# A nanobody against a Paenibacillaceae endonuclease/exonuclease/phosphatase

The starting design was a nanobody (VHH) that rested all three CDR loops and part of its framework on a mostly loop-built surface of an endonuclease/exonuclease/phosphatase from Paenibacillaceae. Every structure and outcome here came from computed predictions of the interface, and no affinity was measured.

Target sequence: MNVITMTFNLRVNVDSDGSNAWPHRKHRAAAVITDASPDLFGTQEGSGAMLRDLDEALPEYGRIGTGRMGQGDRDGEHCAIYYKQADFSILQEGQFWLSETPEKPGSLGWDGSYPRICTWGLFQSTKDTGVRFYVVNTHFDHMGAVARQESAKLILDHIQRLRKEEALPVILMGDLNAGPGEAEIAILREALQDAYELLDEPAGRTFHDFKGGLEGEPIDYIFTTHDVEMVETIIYRDTYDGAYPSDHYPVSMKWRAASV

Starting nanobody: EVQLVESGGGLVQPGGSLRLSCAASGFTISRTDMAWFRQAPGKEREFVAESNEDSPEMYGASVVGRFTMSRDDSKNTVYLQMNSLRAEDTAVYYCAAALISPRGTLKPYWGQGTLVTVSS

Predicted structure:
Amino acid sequence: MNVITMTFNLRVNVDSDGSNAWPHRKHRAAAVITDASPDLFGTQEGSGAMLRDLDEALPEYGRIGTGRMGQGDRDGEHCAIYYKQADFSILQEGQFWLSETPEKPGSLGWDGSYPRICTWGLFQSTKDTGVRFYVVNTHFDHMGAVARQESAKLILDHIQRLRKEEALPVILMGDLNAGPGEAEIAILREALQDAYELLDEPAGRTFHDFKGGLEGEPIDYIFTTHDVEMVETIIYRDTYDGAYPSDHYPVSMKWRAASV
Amino acid sequence: EVQLVESGGGLVQPGGSLRLSCAASGFTISRTDMAWFRQAPGKEREFVAESNEDSPEMYGASVVGRFTMSRDDSKNTVYLQMNSLRAEDTAVYYCAAALISPRGTLKPYWGQGTLVTVSS
């Protein structure tokens, strides 16, 4: 079966964004998701209030994940995973902090300046119960280069443990706050497939500050384990009435899931 | 040209206080994540404090409760108020800004640093 997974940094709700603040663009965020119709998508920078707005606009999706500030955080930024709840069931879910103490909610990692989380789930197709896969969503620290590199290693260790329990496809997505030439991306690319390998041209920027444009390098990625058949990668650059859904472009990857 | 110029370092006794300043030019701090880091001799650079417009200030575990970061957007300047100073606070203190690189990635830009010495 074909599965579409999407990563989408929603841009936090701040008044200083003016006409681009979340209340003015939440309908555009919902519209790009509806148009792309992903089976699953990972969000970054969505507060609890923002995600409730998306839940209301996208009733066909359920979601997993909690906020980054501590245990049971409902209000802070999430790395949520949304899924078409008619098409997929959750068999397992978890969340850990990108730190030296991943089990400690709200912990700061290395040279990072904010708590950073990684949310993951084991999904099963309701249409073909032999189709199962892991999805992992994260958002790397923007200031701490050591934190980003160590976060990449920590996530690869976690993926390895998941696959020892059950050797299934894993889709990793998120805002990694790093260009293709940075060490943290090289660490991931050594172990995983990069969805940008499907593109005929360089991906270009994915962070565009509400200004659009093509030139530059991505910081939003989808990676997979090598047992994933990647089919198509799309970067969503459309406007809605002349304005963008976010200051990041969403990125999707279509892939073929095999029944076991 | 992006520049960050730290000032206010010096010699201070244990238990004393010091206020660092970082004057920014070539960008405005109002929408920029600004941070303080420090590096003691022979050690790796360590996170001290961060301020951005949307979240409470964050502090490293070794300084929380003693240091306070603030900003003055009208002067394009950030500050670090350091109280109850200890010998282990001796370091070069760096101001940093998270800015978009010409390639569209987010990167920290660093000042030259200001030396703080805590010694009796």

Numbering runs sequentially along each chain and follows no antibody scheme. In CDR1, R31 formed a salt bridge with target D17, and D33 hydrogen-bonded to target H142. CDR2 lay over target S113 and Y114 and reached toward V14 and S16. Framework residues F37 and F47 covered target D111, M143 and S113, while CDR3 met target H142, F207, E217 and I219.

Each candidate was made from the best design so far, the incumbent, and compared with it. All changes were in the nanobody.

## CDR3 around target H142, M143 and I219

The first change, P108L, replaced a CDR3 proline that only grazed target M143. The candidate ranked lower and was dropped. It had no reliable predicted pose, so there were no new contacts to explain the result.

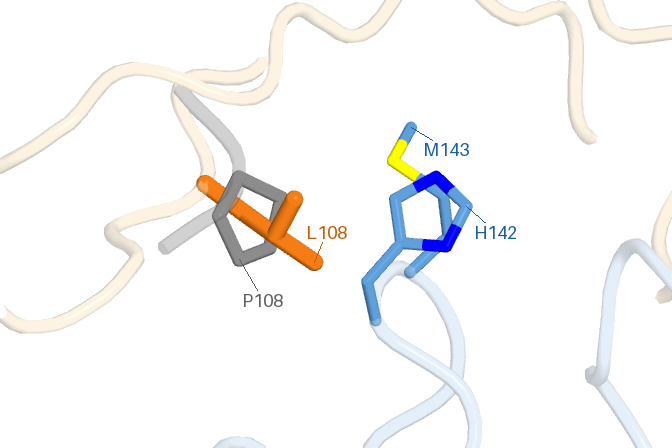
P108L is shown near target H142 and M143, with the old side chain in gray, the new one in orange and target residues in blue. Only one of the repeated predictions is pictured each time, with dashes for its possible hydrogen bonds; only those that persist from model to model count as bonds in the text.

A98V enlarged an alanine that made marginal contact with target H142 and M143. Predicted binding was stronger, and this candidate became the incumbent. The valine packed against target M143, and binder D54 gained a salt bridge with target R11. The larger side chain probably filled space that alanine had left open.

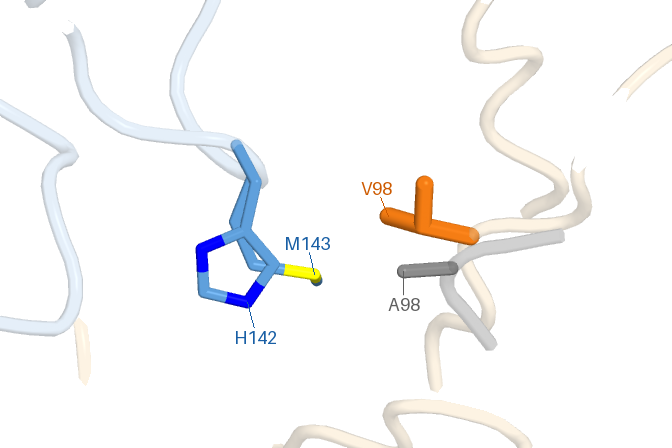
A98V is shown beside target H142 and M143.

V98N then exchanged that valine, which rested on target M143, for a polar residue of similar size. Predicted affinity was lower, so valine stayed. The asparagine touched both target H142 and M143. Elsewhere, binder F47 picked up target G112, while R103 lost target G216. These mixed shifts gave no clear reason for the decline.

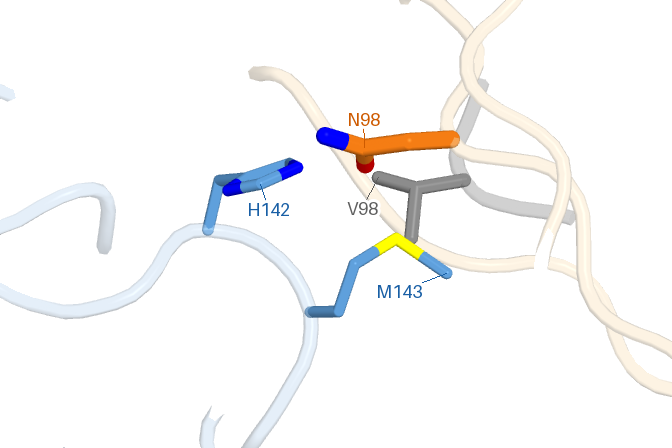
V98N is shown with target H142 and M143.

T105V removed the hydroxyl from a threonine lying against target E217 and I219. The change was predicted to diminish binding and was not kept. Valine held on to target I219 but traded E217 for A178 and G179. Binder V98 gained contact with target H142, and the salt bridge from D54 to target R11 disappeared. Since the two side chains have nearly the same shape, threonine's polarity may have suited this spot.

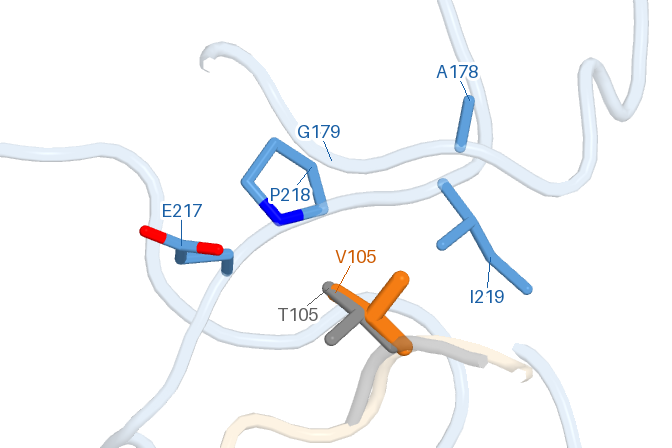
T105V is shown among target A178, G179, E217, P218 and I219.

L106F/P108V altered a leucine that packed on target H142 and N177, along with the proline, which had no consistent contact in this incumbent. The pair ranked higher and was carried forward. F106 lay against target F207 and I219, and V108 against target M143. Binder R31 and V98 added packing on target S16 and H142 respectively, while T105 lost target E217. Both new side chains found hydrophobic partners, a plausible source of the gain, though neither could be credited alone.

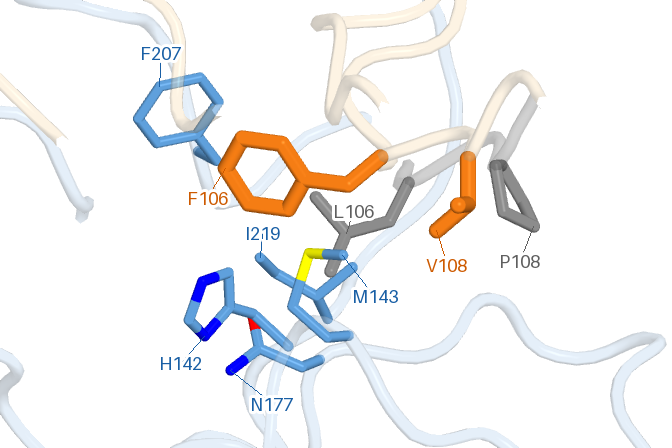
L106F/P108V is shown with target H142, M143, N177, F207 and I219.

## The CDR2 face and the loops beside it

D54Y replaced a CDR2 aspartate that formed a salt bridge with target R11, hydrogen-bonded to S16 and touched V14. Predicted affinity was higher, making this the new incumbent. The tyrosine packed on target V12 and V14. Binder E53 gained a hydrogen bond to target S16, while R31 lost its bond to that residue's backbone. Covering the valines with a ring was apparently worth more than the exposed salt bridge, whose benefit competition from water would have limited.

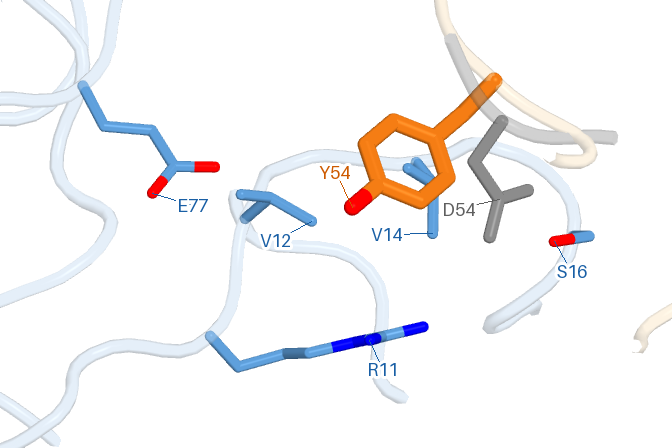
D54Y is shown near target R11, V12, V14, S16 and E77.

E50D/V98I/P102A spanned CDR2 and CDR3. E50 had hydrogen-bonded to target S113 and H142 and packed on S113, Y114 and M143. V98 had touched target H142 and M143, and the backbone of P102 had bonded to target R205. Predicted binding was weaker, and the incumbent stood. I98 and A102 kept their predecessors' contacts, but D50 reached only target S113 and Y114, hydrogen-bonding to both. Binder A35 also lost target M143. The shorter reach at position 50 may have mattered, although the other changes could have contributed.

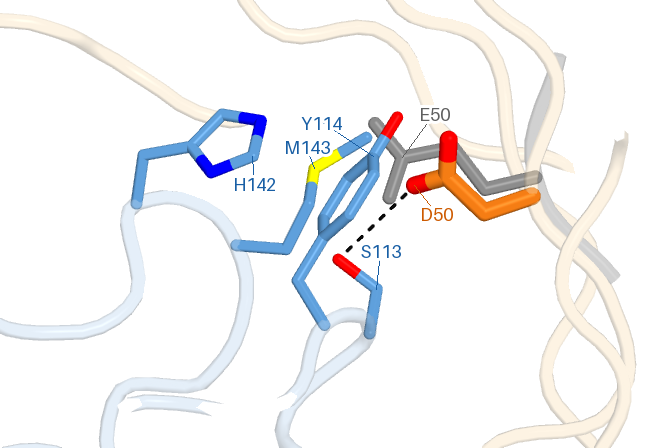
E50D is shown with target S113, Y114, H142 and M143.

D33Y/G104V added bulk at a CDR1 aspartate that hydrogen-bonded to target H142 and at a CDR3 glycine that brushed target R205, F207, E217 and I219. This candidate ranked far lower and was discarded. No dependable pose emerged. A lost hydrogen bond, crowding or strain in CDR3 could each have been responsible.

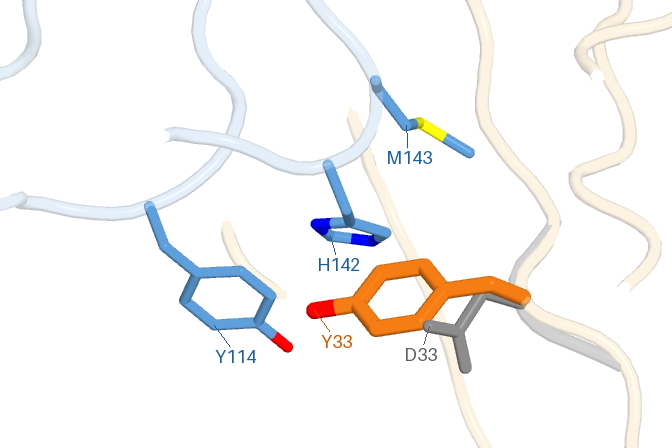
D33Y is shown near target Y114, H142 and M143, with the variant laid onto the earlier design's pose.

P56Y put a ring in place of a CDR2 proline that had no lasting contact with the target. It was predicted to diminish binding, so proline remained. The tyrosine packed on target Y114. Binder E53 gained a salt bridge with target R11 but also came close to the negatively charged target D17. That repulsion, or the loss of proline's rigidity, may have outweighed the added packing.

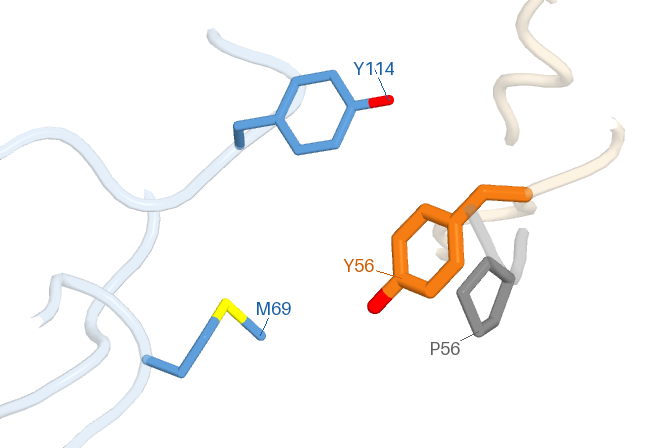
P56Y is shown beside target M69 and Y114.

## CDR3 from the E217 loop to M143

T105H returned to the threonine, which now packed only on target I219. Predicted affinity was much lower, and the change was rejected. Histidine left target I219, packed on G179 and E217, and hydrogen-bonded to E217, while binder F37 lost target M143. Together with the valine result, this suggested that the site preferred a side chain both small and polar.

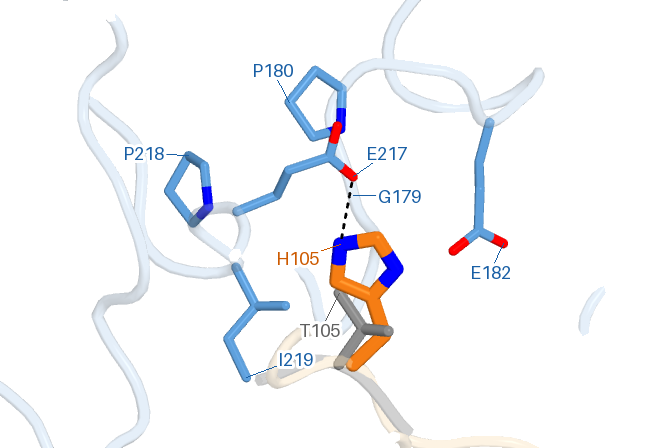
T105H is shown among target G179, P180, E182, E217, P218 and I219.

G104P changed only the glycine that skimmed target R205, F207, E217 and I219. The candidate ranked far below the incumbent, which was retained. No convincing pose was found. Glycine can adopt backbone angles that proline and valine cannot, so a need for that freedom, or simply a lack of room, would fit both candidates that replaced it.

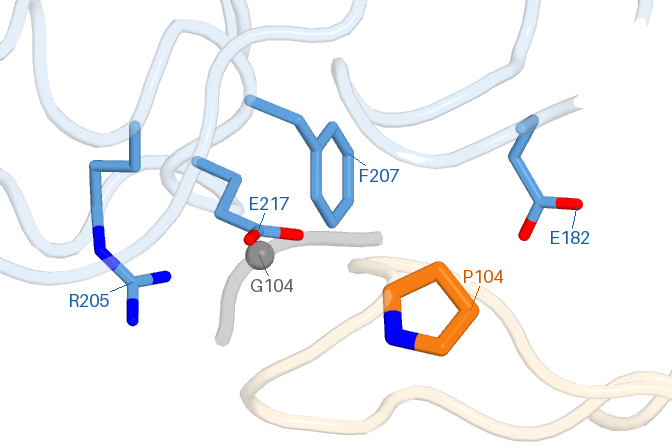
G104P is shown near target E182, R205, F207 and E217, with the variant laid onto the earlier design's pose.

V98N came up again, now in a design carrying Y54, F106 and V108, where the valine touched both target H142 and M143. This time predicted binding was stronger, and asparagine was kept. It packed on the same target residues, while binder A35 and E50 lost contact with target M143. The contacts did not explain the gain. The reversal suggested that the best residue here depended on the rest of the design.

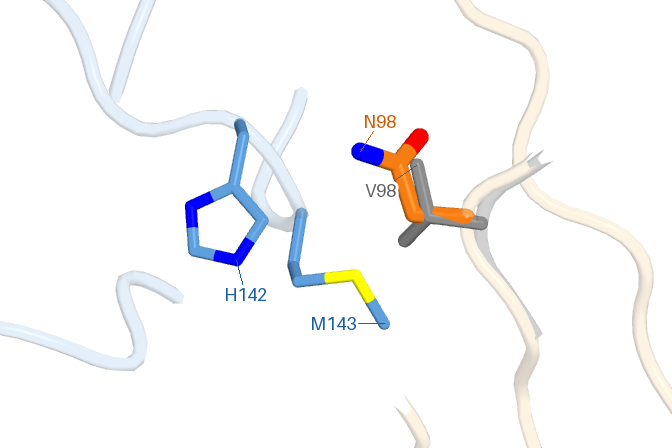
V98N is shown against target H142 and M143.

## Around target S113 and Y114

E50L/S55Y/F106W made three changes at once. E50 had hydrogen-bonded to target S113 and H142 and packed on S113 and Y114. S55 had bonded to target Y114, and F106 had rested on target F207 and I219. The combination was predicted to boost binding and became the incumbent. L50 packed on target S113, Y114 and M143. Y55 touched target Y114 and E77 and hydrogen-bonded to E77, while W106 kept only target F207. Removing a partly buried charge and extending CDR2's coverage may have helped, but the individual contributions were unresolved.

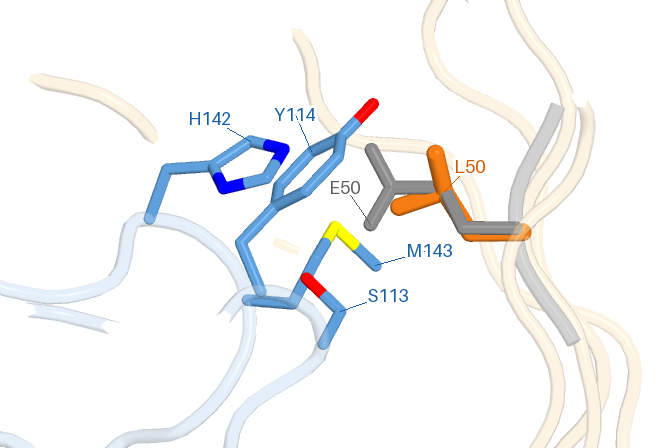
E50L is shown with target S113, Y114, H142 and M143.

N52Y/M58F/R103N replaced an asparagine hydrogen-bonded to target Y114, a methionine packed on that same residue, and an arginine that touched target G216 and bonded backbone to backbone with E217. Predicted binding was much weaker, and none of the changes was kept. Y52 packed on target Y114 and H142 without the hydrogen bond, and F58 spread across target M69, L108, S113, Y114 and P115. N103 kept the backbone bond and added another to target E217, but left G216. Binder L50 lost target M143, and Y55 lost target Y114. The extra rings may have crowded their neighbours, though the arginine's loss could also have mattered.

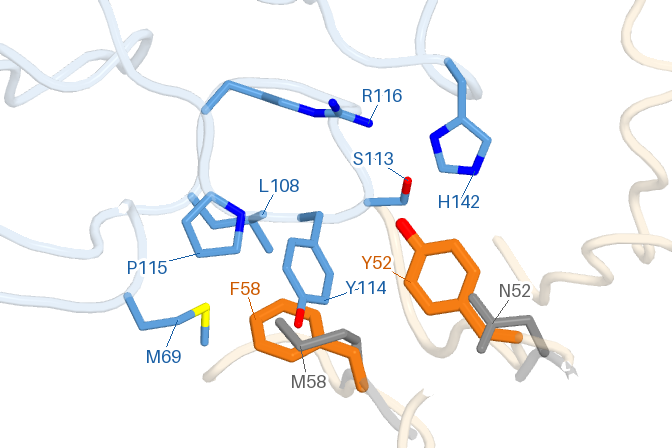
M58F and N52Y are shown among target M69, L108, S113, Y114, P115, R116 and H142.

L50H offered a polar ring in place of the leucine lying on target S113, Y114 and M143. The candidate ranked about level with the incumbent, so leucine stayed. Histidine packed on target S113, Y114 and H142 and hydrogen-bonded to the latter two. Binder A35 regained target M143, and W106 bonded to target N177. The new bonds may only have repaid the cost of taking polar groups out of water.

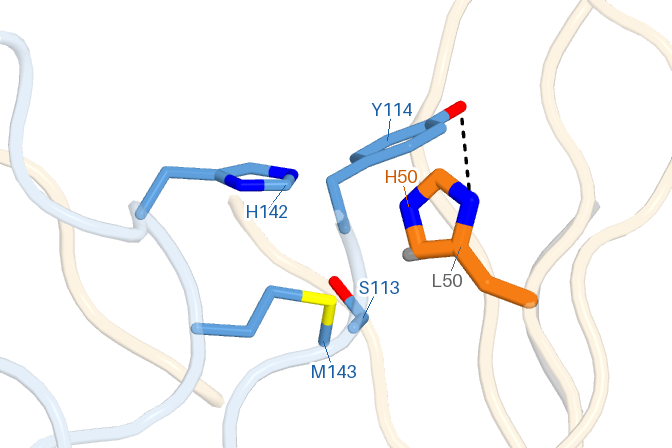
L50H is shown with target S113, Y114, H142 and M143.

## What this target wants from a binder

The best design overall carried E50L/D54Y/S55Y/A98N/L106W/P108V relative to the start. It ranked far higher than the starting nanobody, and its interface was predicted with confidence.

Final nanobody: EVQLVESGGGLVQPGGSLRLSCAASGFTISRTDMAWFRQAPGKEREFVALSNEYYPEMYGASVVGRFTMSRDDSKNTVYLQMNSLRAEDTAVYYCAANLISPRGTWKVYWGQGTLVTVSS

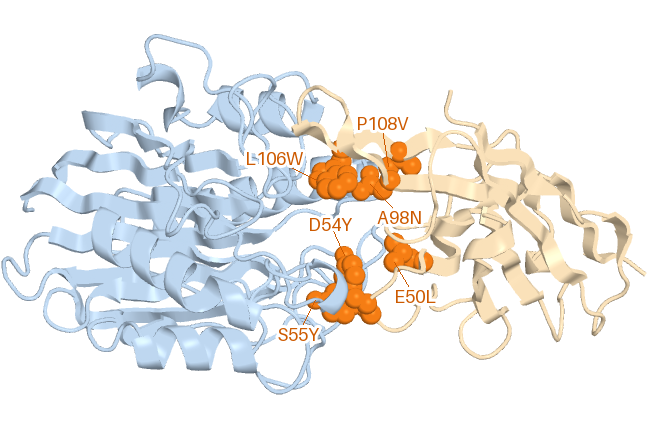
The whole final complex is shown with the target in pale blue, the binder in pale orange and the side chains that differ from the start as orange spheres.

The predictions favored a binder that covered target S113, Y114, H142 and M143. Binder F37, F47, L50, M58 and V108 supplied hydrophobic packing there, while D33 and N52 supplied hydrogen bonds. Position 50 accepted leucine or histidine about equally, both largely uncharged and of moderate size. At position 98, valine beat alanine, and asparagine beat valine only in the later background.

On one flank, the predictions favored tyrosine at binder position 54 over target V12 and V14. Tyrosine at 55, reaching target E77, and an aromatic residue at 106, against target F207, also appeared in higher-ranking candidates, though only alongside other changes. On the CDR3 flank, backbone bonds from binder P102 and R103 to target R205 and E217 accompanied a glycine at 104 and a small, polar threonine at 105.

The predictions argued against replacing binder G104 or T105, against tyrosine at 56 and against leucine at 108. Rings at 33, 52 and 58 were suspect too, although they were tested only in combinations. Added contacts alone were a poor guide, since several candidates gained them and still ranked lower.